Interviewer: The binder covers a face of its target that mixes a greasy patch with a dense scatter of positive charge. The target is gamma-glutamyl cyclotransferase from Bacillales, and the binder is a 66-residue miniprotein.
Target sequence: MMYFAYGSCMSERDFRCTVPHFEVMGRAVLDDHRLAFTRYSRGRQGGVADIVPSPGDRVEGVLYKIPARYVTELDWREGVPAGVYRREYVDVQCKGQLVSALTYVVVEKQLDEIAPSESYASIILDEGASLLSTHYTERVRRHIEHLRRRER
Starting binder: MTKRERRMRRLIRRIRRLKRRIRRNADSDDDRFEDLRQQFFYYMREFREDFPDDFPDVYDEIMEFV

Predicted structure:
């Protein structure tokens, strides 16, 4: 089973808590989407990551290969039983190939984005972004800073 | 506090303890780590079944999400 991670699951240490056995396929790119923080989470104390359709924009993440038996545990991590996130299949570019992969998207998105907490953003940018391009990581960092300034 | 509410709070505490133990043992790839994960999901399912009205709020506080 191919799984596209674009948030905290890009941290392999963090991901092992849910999926203890996986293969890192590499950096992957999702076209015509943008990274956004569309829902507040009490557990994260801030906005949580999402991908939204956005022609011409791109999301970078990590493509994993996982045993299919762990998909139910991923669903629980992602709040599928409570309708927080839902499964979606997307086509990502990885090592010159287009790969169909499982990912998760927020079900009920807020119109205005909510800045992620510093600790959650650090998991994405400092722990999880090692395979990602510098240009993408800098864009995400600037976007998060923009959201924080807007919220004061 | 009602007996039902006390049972719910005990279940929440059990789930939180299991989550902390899973995180502490994430570098271990043994039967104990797998047991902790299975217990966590077992009690999360029990919580949803027995306390459906409280499940969304507790879930939002416990889970990491994306």
């Amino acid at each position: 089973m191919m799984y596209f991670a674009y948030g905290s699951c890009m941290s392999e240490r963090d991901f092992r808590c849910t999926v203890p056995h996986f293969e890192v396929m590499g950096r992957a790119v999702l076209d015509d989407h943008r990274l956004a923080f569309t829902r507040y989470s009490r557990g994260r104390q801030g906005g949580v990551a999402d991908i939204v359709p956005s022609p011409g924009d791109r999301v970078e993440g990590v493509l994993y290969k996982i045993p299919a038996r762990y998909v139910t545990e991923l669903d629980w991590r992602e709040g599928v039983p409570a309708g927080v996130y839902r499964r979606e299949y997307v086509d990502v570019q990885c090592k010159g190939q287009l790969v169909s992969a499982l990912t998760y998207v927020v079900v009920e998105k807020q119109l205005d984005e909510i800045a992620p907490s510093e600790s959650y953003a650090s998991i994405i940018l400092d722990e999880g972004a090692s395979l990602l391009s510098t240009h993408y990581t800098e864009r995400v960092r600037r976007h998060i800073e923009h959201l924080r300034r807007r919220e004061r | 506090m009602t007996k039902r509410e006390r049972r719910m709070r005990r279940l929440i505490r059990r789930i939180r303890r299991l989550k902390r133990r899973i995180r502490r043992n994430a570098d271990s790839d043994d039967d104990r780590f797998e047991d902790l994960r299975q217990q966590f999901f077992y009690y999360m399912r029990e919580f949803r079944e027995d306390f459906p009205d409280d499940f969304p709020d507790v879930y939002d506080e416990i889970m990491e999400f994306v």
What does that surface offer, and how does the starting binder meet it?

Designer: At the centre of the greasy patch is the target's Trp76, with Pro81 and Ala82 beside it. The binder lays Phe41, Met44, Arg45, Arg48, Phe55 and Tyr59 against this area. Around it sit target arginines: Arg13 and Arg16 near the binder's Asp27, and Arg39 and Arg42 near its Asp60 and Glu61. The binder's Arg37 reaches the target's Glu73, and its tail, Phe65 and Val66, runs along Ser8, Glu78 and Tyr85. All of this, structures and rankings alike, is computed; the binding effects are model predictions, not laboratory findings.

Interviewer: The starting design is the first incumbent. Step one is a replacement in the binder's third helix, Phe55 to Tyr. What is at stake?

Designer: Phe55 packs on the target's Trp76, Pro81 and Ala82. With Tyr there, the design ranks worse than the incumbent, which stays. The new ring keeps all three contacts, so lost packing is not the explanation. A likely reason is that the added hydroxyl brings polarity to a greasy spot.

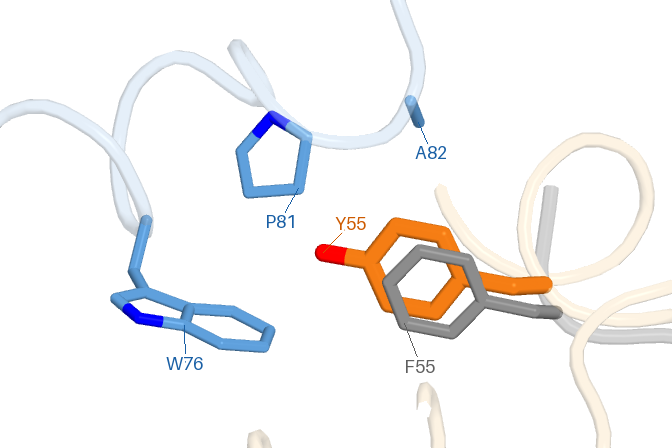
Phe55 to Tyr in the binder, with the old side chain gray, the new one orange, and the target's Trp76, Pro81 and Ala82 blue. Only one of the repeated predictions is pictured each time, with dashes for its possible hydrogen bonds; the text goes by what most predictions agree on, which may be fewer bonds.

Interviewer: The next step goes back to the starting design and makes two replacements together: Phe55 to Met and Glu61 to Phe.

Designer: Phe55 has the contacts just described, while Glu61, also on the third helix, forms a salt bridge with the target's Arg42. The pair ranks about level with the incumbent, so nothing is carried forward. Met55 keeps only Trp76, and Phe61 finds no steady partner. The flexible, nonpolar Met may still suit the greasy patch, but the two effects cannot be separated here.

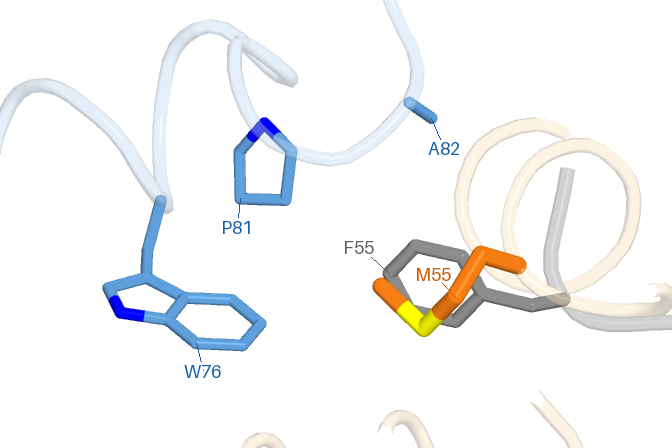
Phe55 to Met in the binder, beside the target's Trp76, Pro81 and Ala82.

Interviewer: Now the second helix, still on the starting design: Arg37 to Tyr.

Designer: Arg37 does three jobs. It forms a salt bridge with the target's Glu73, its side chain hydrogen-bonds to the backbone of Thr18, and it packs on Pro20. The predicted effect of the replacement is strongly negative, and the incumbent stays. The model no longer settles on a reliable placement, so Tyr37's contacts cannot be read. Losing the positive charge opposite Glu73 is a plausible cause.

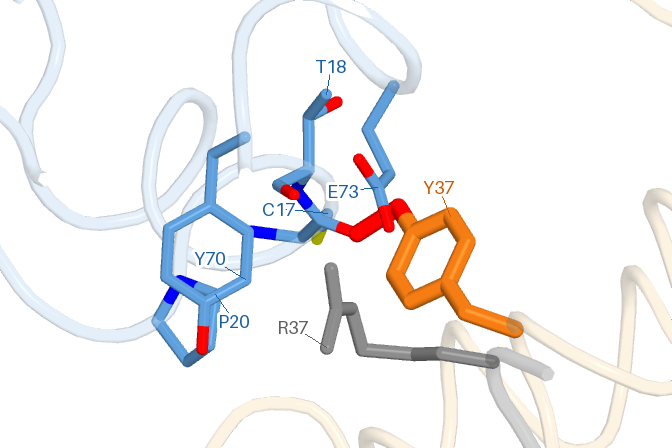
Arg37 to Tyr in the binder, near the target's Cys17, Thr18, Pro20, Tyr70 and Glu73.

Interviewer: Another arginine on that helix, Arg48 to Phe. Does it depend on its charge too?

Designer: Arg48 packs on the target's Trp76 and has no acidic partner there. The replacement comes out neither ahead nor behind in the prediction, and the incumbent is kept. Phe48 packs on Trp76 and also reaches Pro81. Presumably either side chain can cover the tryptophan, with little riding on the charge.

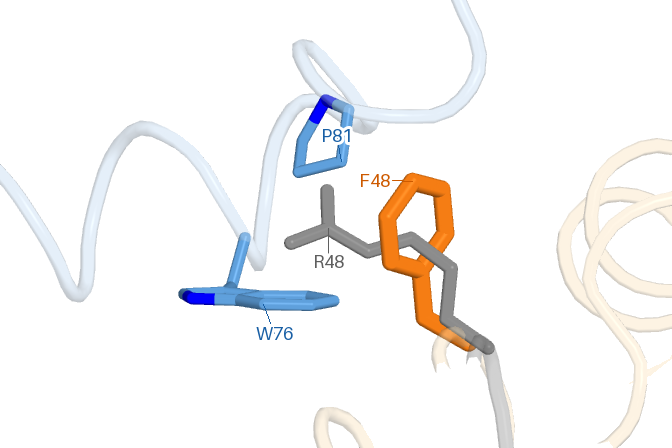
Arg48 to Phe in the binder, against the target's Trp76 and Pro81.

Interviewer: The following step moves to the loop after the first helix, with Ala26 to Val on the starting design.

Designer: Ala26 touches the target only through a backbone hydrogen bond to Arg16. With Val, the design ranks better and becomes the new incumbent. Val26 packs on the target's Arg13, Arg16 and Cys17, although Asp29 loses its hydrogen bond to His21. The likely gain is a larger nonpolar side chain covering more of the surface.

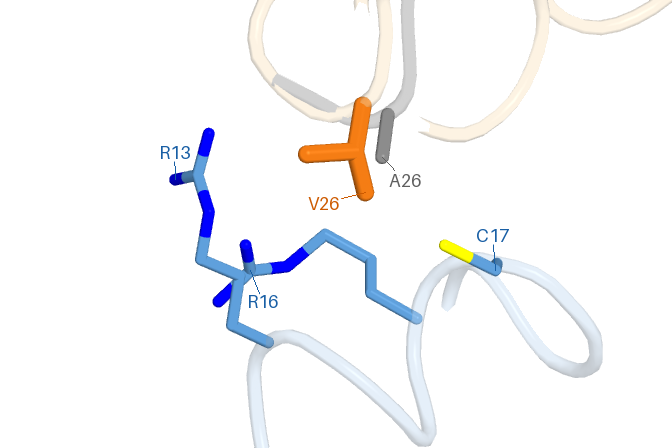
Ala26 to Val in the binder, by the target's Arg13, Arg16 and Cys17.

Interviewer: With Val26 in place, the replacement is Phe33 to Tyr, on the second helix. It is only one hydroxyl.

Designer: Phe33 packs on the target's Pro20. Despite the small chemical change, the variant falls far behind the incumbent in the prediction and is dropped. Tyr33 gives up Pro20, and its side chain hydrogen-bonds to the backbone of Arg16 instead. It seems that this polar contact does not make up for the greasy one.

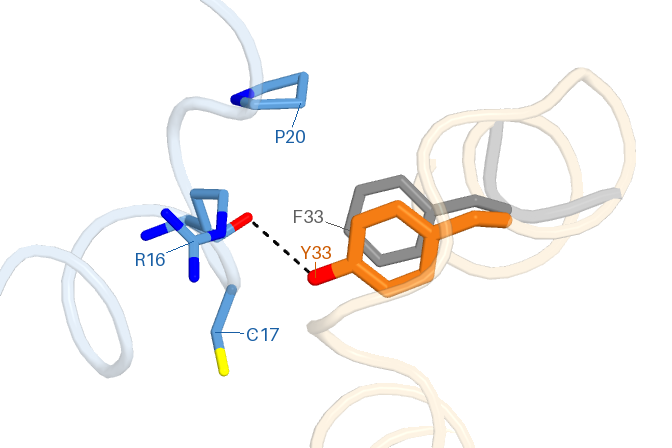
Phe33 to Tyr in the binder, with the target's Arg16, Cys17 and Pro20.

Interviewer: Glu61 comes up again, this time alone: Glu61 to Leu, on the Val26 design.

Designer: Glu61 packs on the target's Arg42 and forms a salt bridge with it. Swapping it for Leu makes no real difference to the predicted ranking, and the incumbent stays. Leu61 still packs on Arg42 but has no charge to offer. One reading is that the acidic Asp57 and Asp60 nearby make this particular charge dispensable.

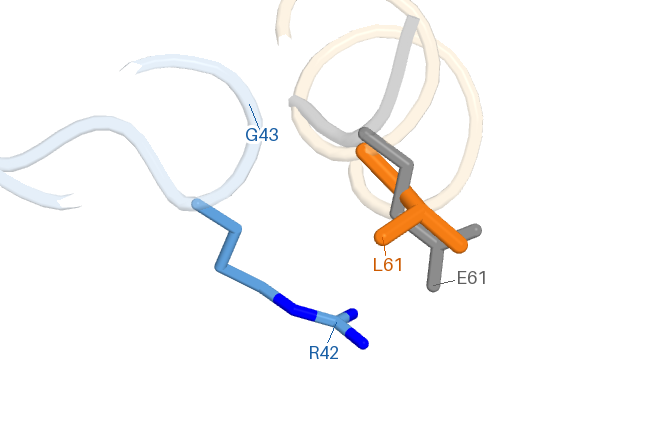
Glu61 to Leu in the binder, facing the target's Arg42 and Gly43.

Interviewer: Near the end of the chain, the next replacement is Glu64 to Pro.

Designer: Glu64 packs on the target's Arg44 and has a backbone hydrogen bond to it, but its negative charge also sits close to the target's Asp14. The predicted effect is positive, and Pro64 joins Val26 in the new incumbent. The backbone hydrogen bond to Arg44 survives, while the side chain now packs on Arg77. Relief from the like charge of Asp14 is a reasonable explanation.

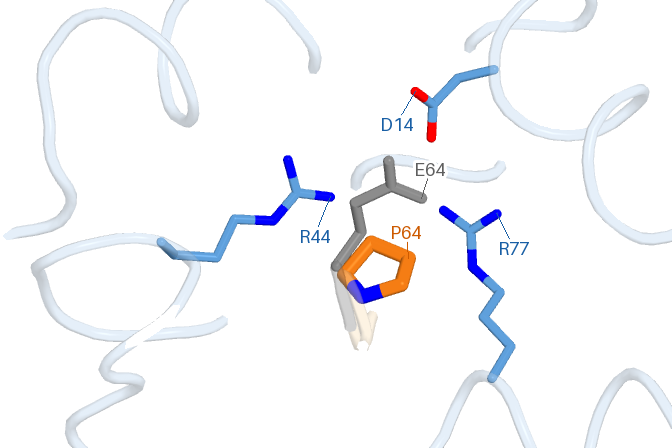
Glu64 to Pro in the binder, near the target's Asp14, Arg44 and Arg77.

Interviewer: Two loop replacements are then made at once on that incumbent: Asp27 to Pro and Met63 to Phe.

Designer: Asp27 forms a salt bridge with the target's Arg13, and Met63 packs on Trp76 and Arg77. Together the replacements rank far worse, so neither is kept. Pro27 makes only slight contact with Arg13 and Arg16, and Phe63 has no steady contact at all. Loss of the negative charge facing two arginines may contribute, but the pair does not show which replacement does the damage.

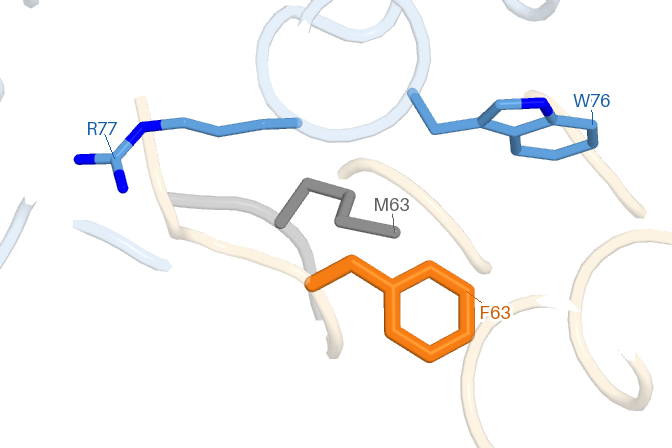
Met63 to Phe in the binder, beside the target's Trp76 and Arg77.

Interviewer: Another pair: Met44 to Leu on the second helix, and Phe65 to Tyr in the tail.

Designer: Met44 packs on the target's Trp76. Phe65 packs on Ser41, Glu78, Gly79, Val84 and Tyr85, and its backbone bonds to Ser8 and Arg77. The pair comes out ahead in the prediction, and both replacements enter the incumbent. Leu44 keeps Trp76. Tyr65 keeps its packing, adds Val48 and gains a further backbone hydrogen bond to Arg77. The contacts suggest a well-filled tail site, but the credit belongs to the pair.

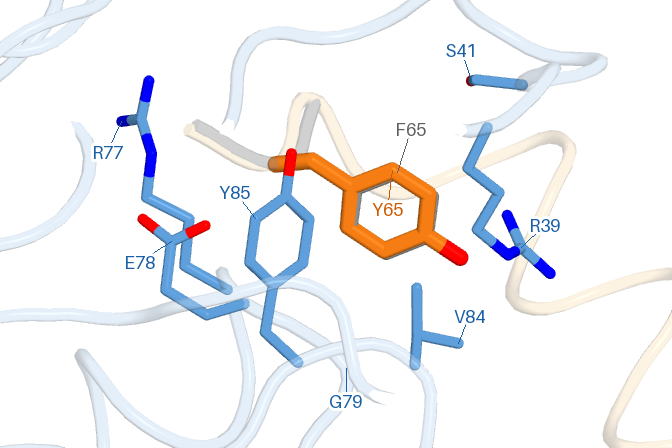
Phe65 to Tyr in the binder, among the target's Arg39, Ser41, Arg77, Glu78, Gly79, Val84 and Tyr85.

Interviewer: The incumbent now carries Val26, Leu44, Pro64 and Tyr65. On it, Arg48 becomes His and Met63 becomes Leu.

Designer: Arg48 packs on the target's Trp76 and Pro81, and Met63 on Arg77. This double replacement ranks worse, and the incumbent holds. Yet His48 and Leu63 keep those same contacts. Elsewhere, Asp57 loses its salt bridge with Arg42, but the contacts do not settle which replacement is responsible.

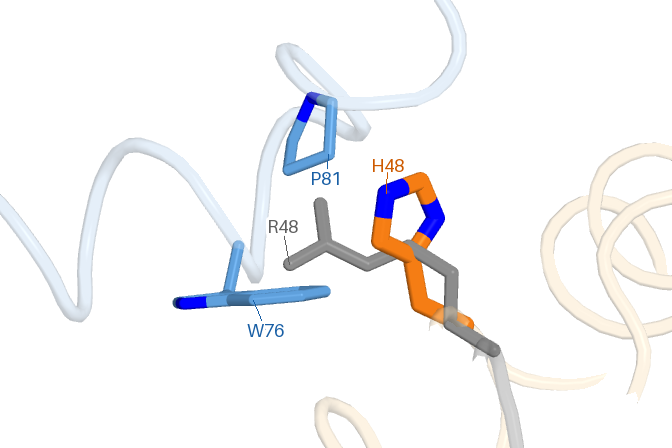
Arg48 to His in the binder, against the target's Trp76 and Pro81.

Interviewer: Next, two tryptophans go in together: Phe41 to Trp and Asp57 to Trp.

Designer: Phe41 packs on the target's Glu73 and Trp76, while Asp57 forms a salt bridge with Arg42. The predicted effect is negative, so both are set aside. Trp41 keeps its packing and adds a hydrogen bond to Glu73; Trp57 only grazes Arg42, and Glu61 takes up the salt bridge. The contacts do not explain the result, and this step cannot assign the blame.

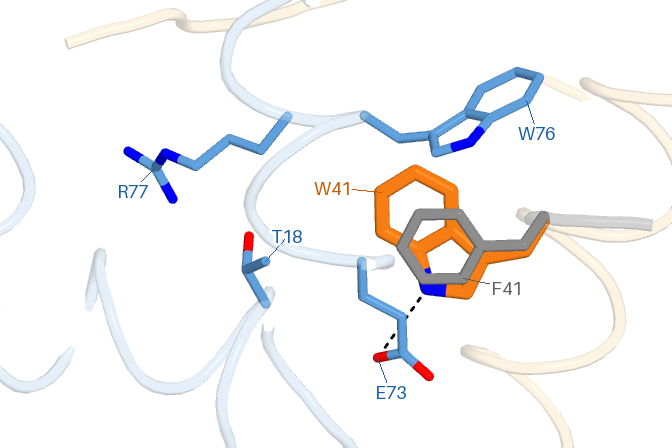
Phe41 to Trp in the binder, near the target's Thr18, Glu73, Trp76 and Arg77.

Interviewer: Pro56 to Gln, at the third helix, is a single replacement on the same incumbent. What does Pro56 do?

Designer: It has no steady contact with the target. Even so, the Gln variant ranks worse and is not kept. Gln56 makes only marginal contact with the target's Arg39 and Ala82, while Asp57 and Met63 each gain a contact. Nothing in that picture accounts for the drop.

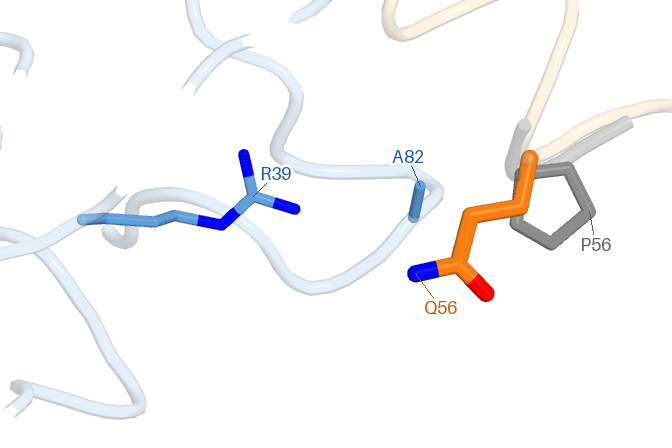
Pro56 to Gln in the binder, near the target's Arg39 and Ala82.

Interviewer: Position 57 returns by itself, with Asp57 to Tyr.

Designer: Asp57 has its salt bridge with the target's Arg42. Taking it away leaves the predicted ranking about where it was, and the incumbent stays. Tyr57 hardly meets Arg42, but Glu61 forms a salt bridge with that arginine instead. A neighbouring acid probably covers the loss.

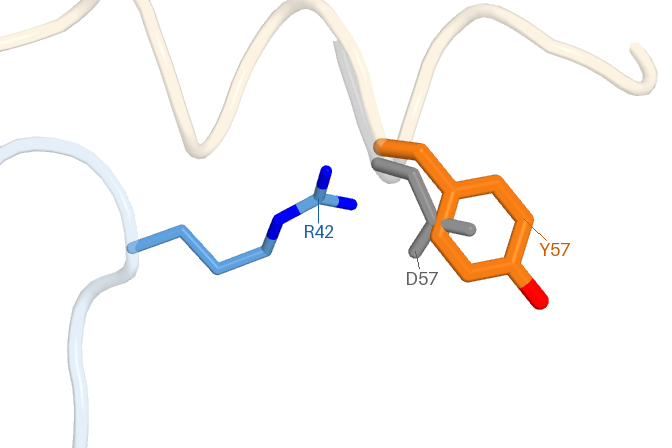
Asp57 to Tyr in the binder, facing the target's Arg42.

Interviewer: In the tail, the step is Val66 to Leu, one carbon larger.

Designer: Val66 packs on the target's Tyr6 and Tyr85, and its backbone hydrogen-bonds to Ser8, Glu78 and Tyr120. The variant ranks far worse than the incumbent and is rejected. Leu66 keeps all of those contacts and adds packing on Glu78, so a contact tally would mislead. The extra bulk may fit poorly, though the contacts do not prove it.

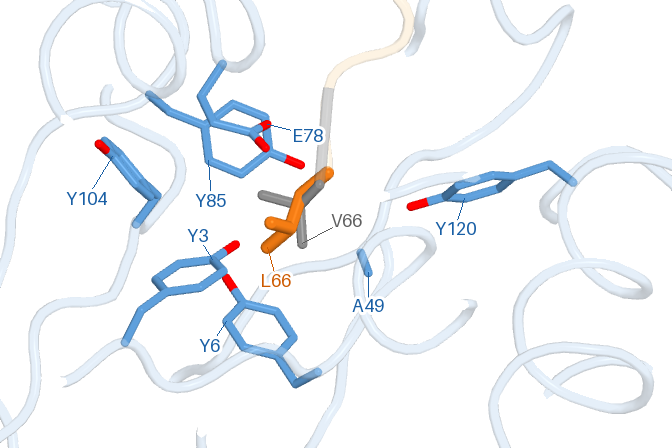
Val66 to Leu in the binder, among the target's Tyr3, Tyr6, Ala49, Glu78, Tyr85, Tyr104 and Tyr120.

Interviewer: And at the same position, a larger ring: Val66 to Phe?

Designer: The starting point is the same set of Val66 contacts. Again the variant lands far behind in the prediction, and the incumbent stands. Phe66 leaves the old site, packing on the target's Cys17 with a backbone hydrogen bond to Arg44. Size is the likely problem, consistent with the Leu result.

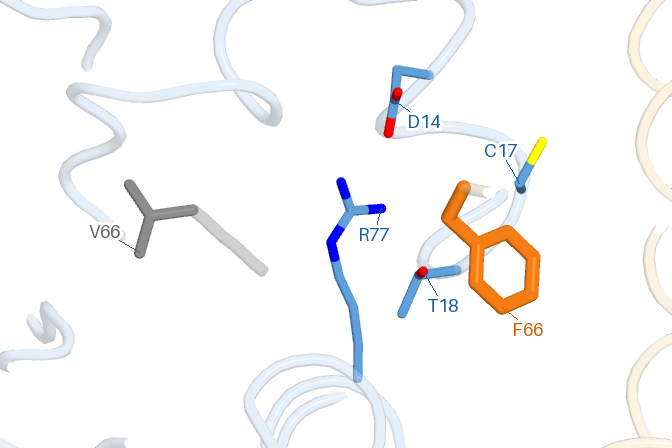
Val66 to Phe in the binder, with the old binder laid onto the new pose and the target's Asp14, Cys17, Thr18 and Arg77 drawn.

Interviewer: Which design stands as the overall best?

Designer: The one with Ala26 to Val, Met44 to Leu, Glu64 to Pro and Phe65 to Tyr. It ranks far better than the starting design in the prediction, though whether it binds in reality is unknown.
Final binder: MTKRERRMRRLIRRIRRLKRRIRRNVDSDDDRFEDLRQQFFYYLREFREDFPDDFPDVYDEIMPYV

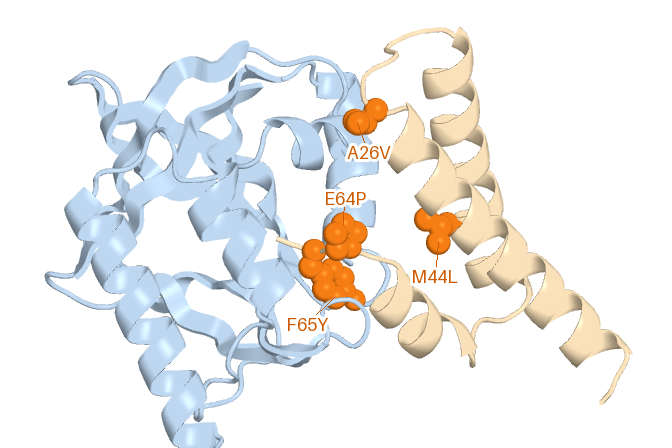
The whole final complex, with the target pale blue, the binder pale orange, and the side chains that differ from the start shown as orange spheres.

Interviewer: What, then, does this target want from a binder?

Designer: The predictions favor a greasy cover over the target's Trp76, with Phe41, Leu44, Phe55 and Tyr59 in place. Position 55 should stay nonpolar, since Tyr ranks worse there; position 48 accepts Arg or Phe. Phe33 should stay against Pro20, without a hydroxyl, and Arg37 should keep its positive charge opposite Glu73.

Val at 26 is favored over Ala beside Arg13 and Arg16. Around Arg42, acids suit the charge, but 57 and 61 each tolerate losing theirs singly. Asp60, which also meets Arg39, is untested. Keeping Asp27 near Arg13 and Arg16 is sensible, though it is replaced only alongside Met63.

In the tail, Pro64 is preferred to a Glu close to Asp14. An aromatic residue suits 65, with Tyr favored only as part of a pair with Leu44. Position 66 wants Val, and larger side chains are best avoided. Pro56 is also worth keeping, for reasons the contacts leave open.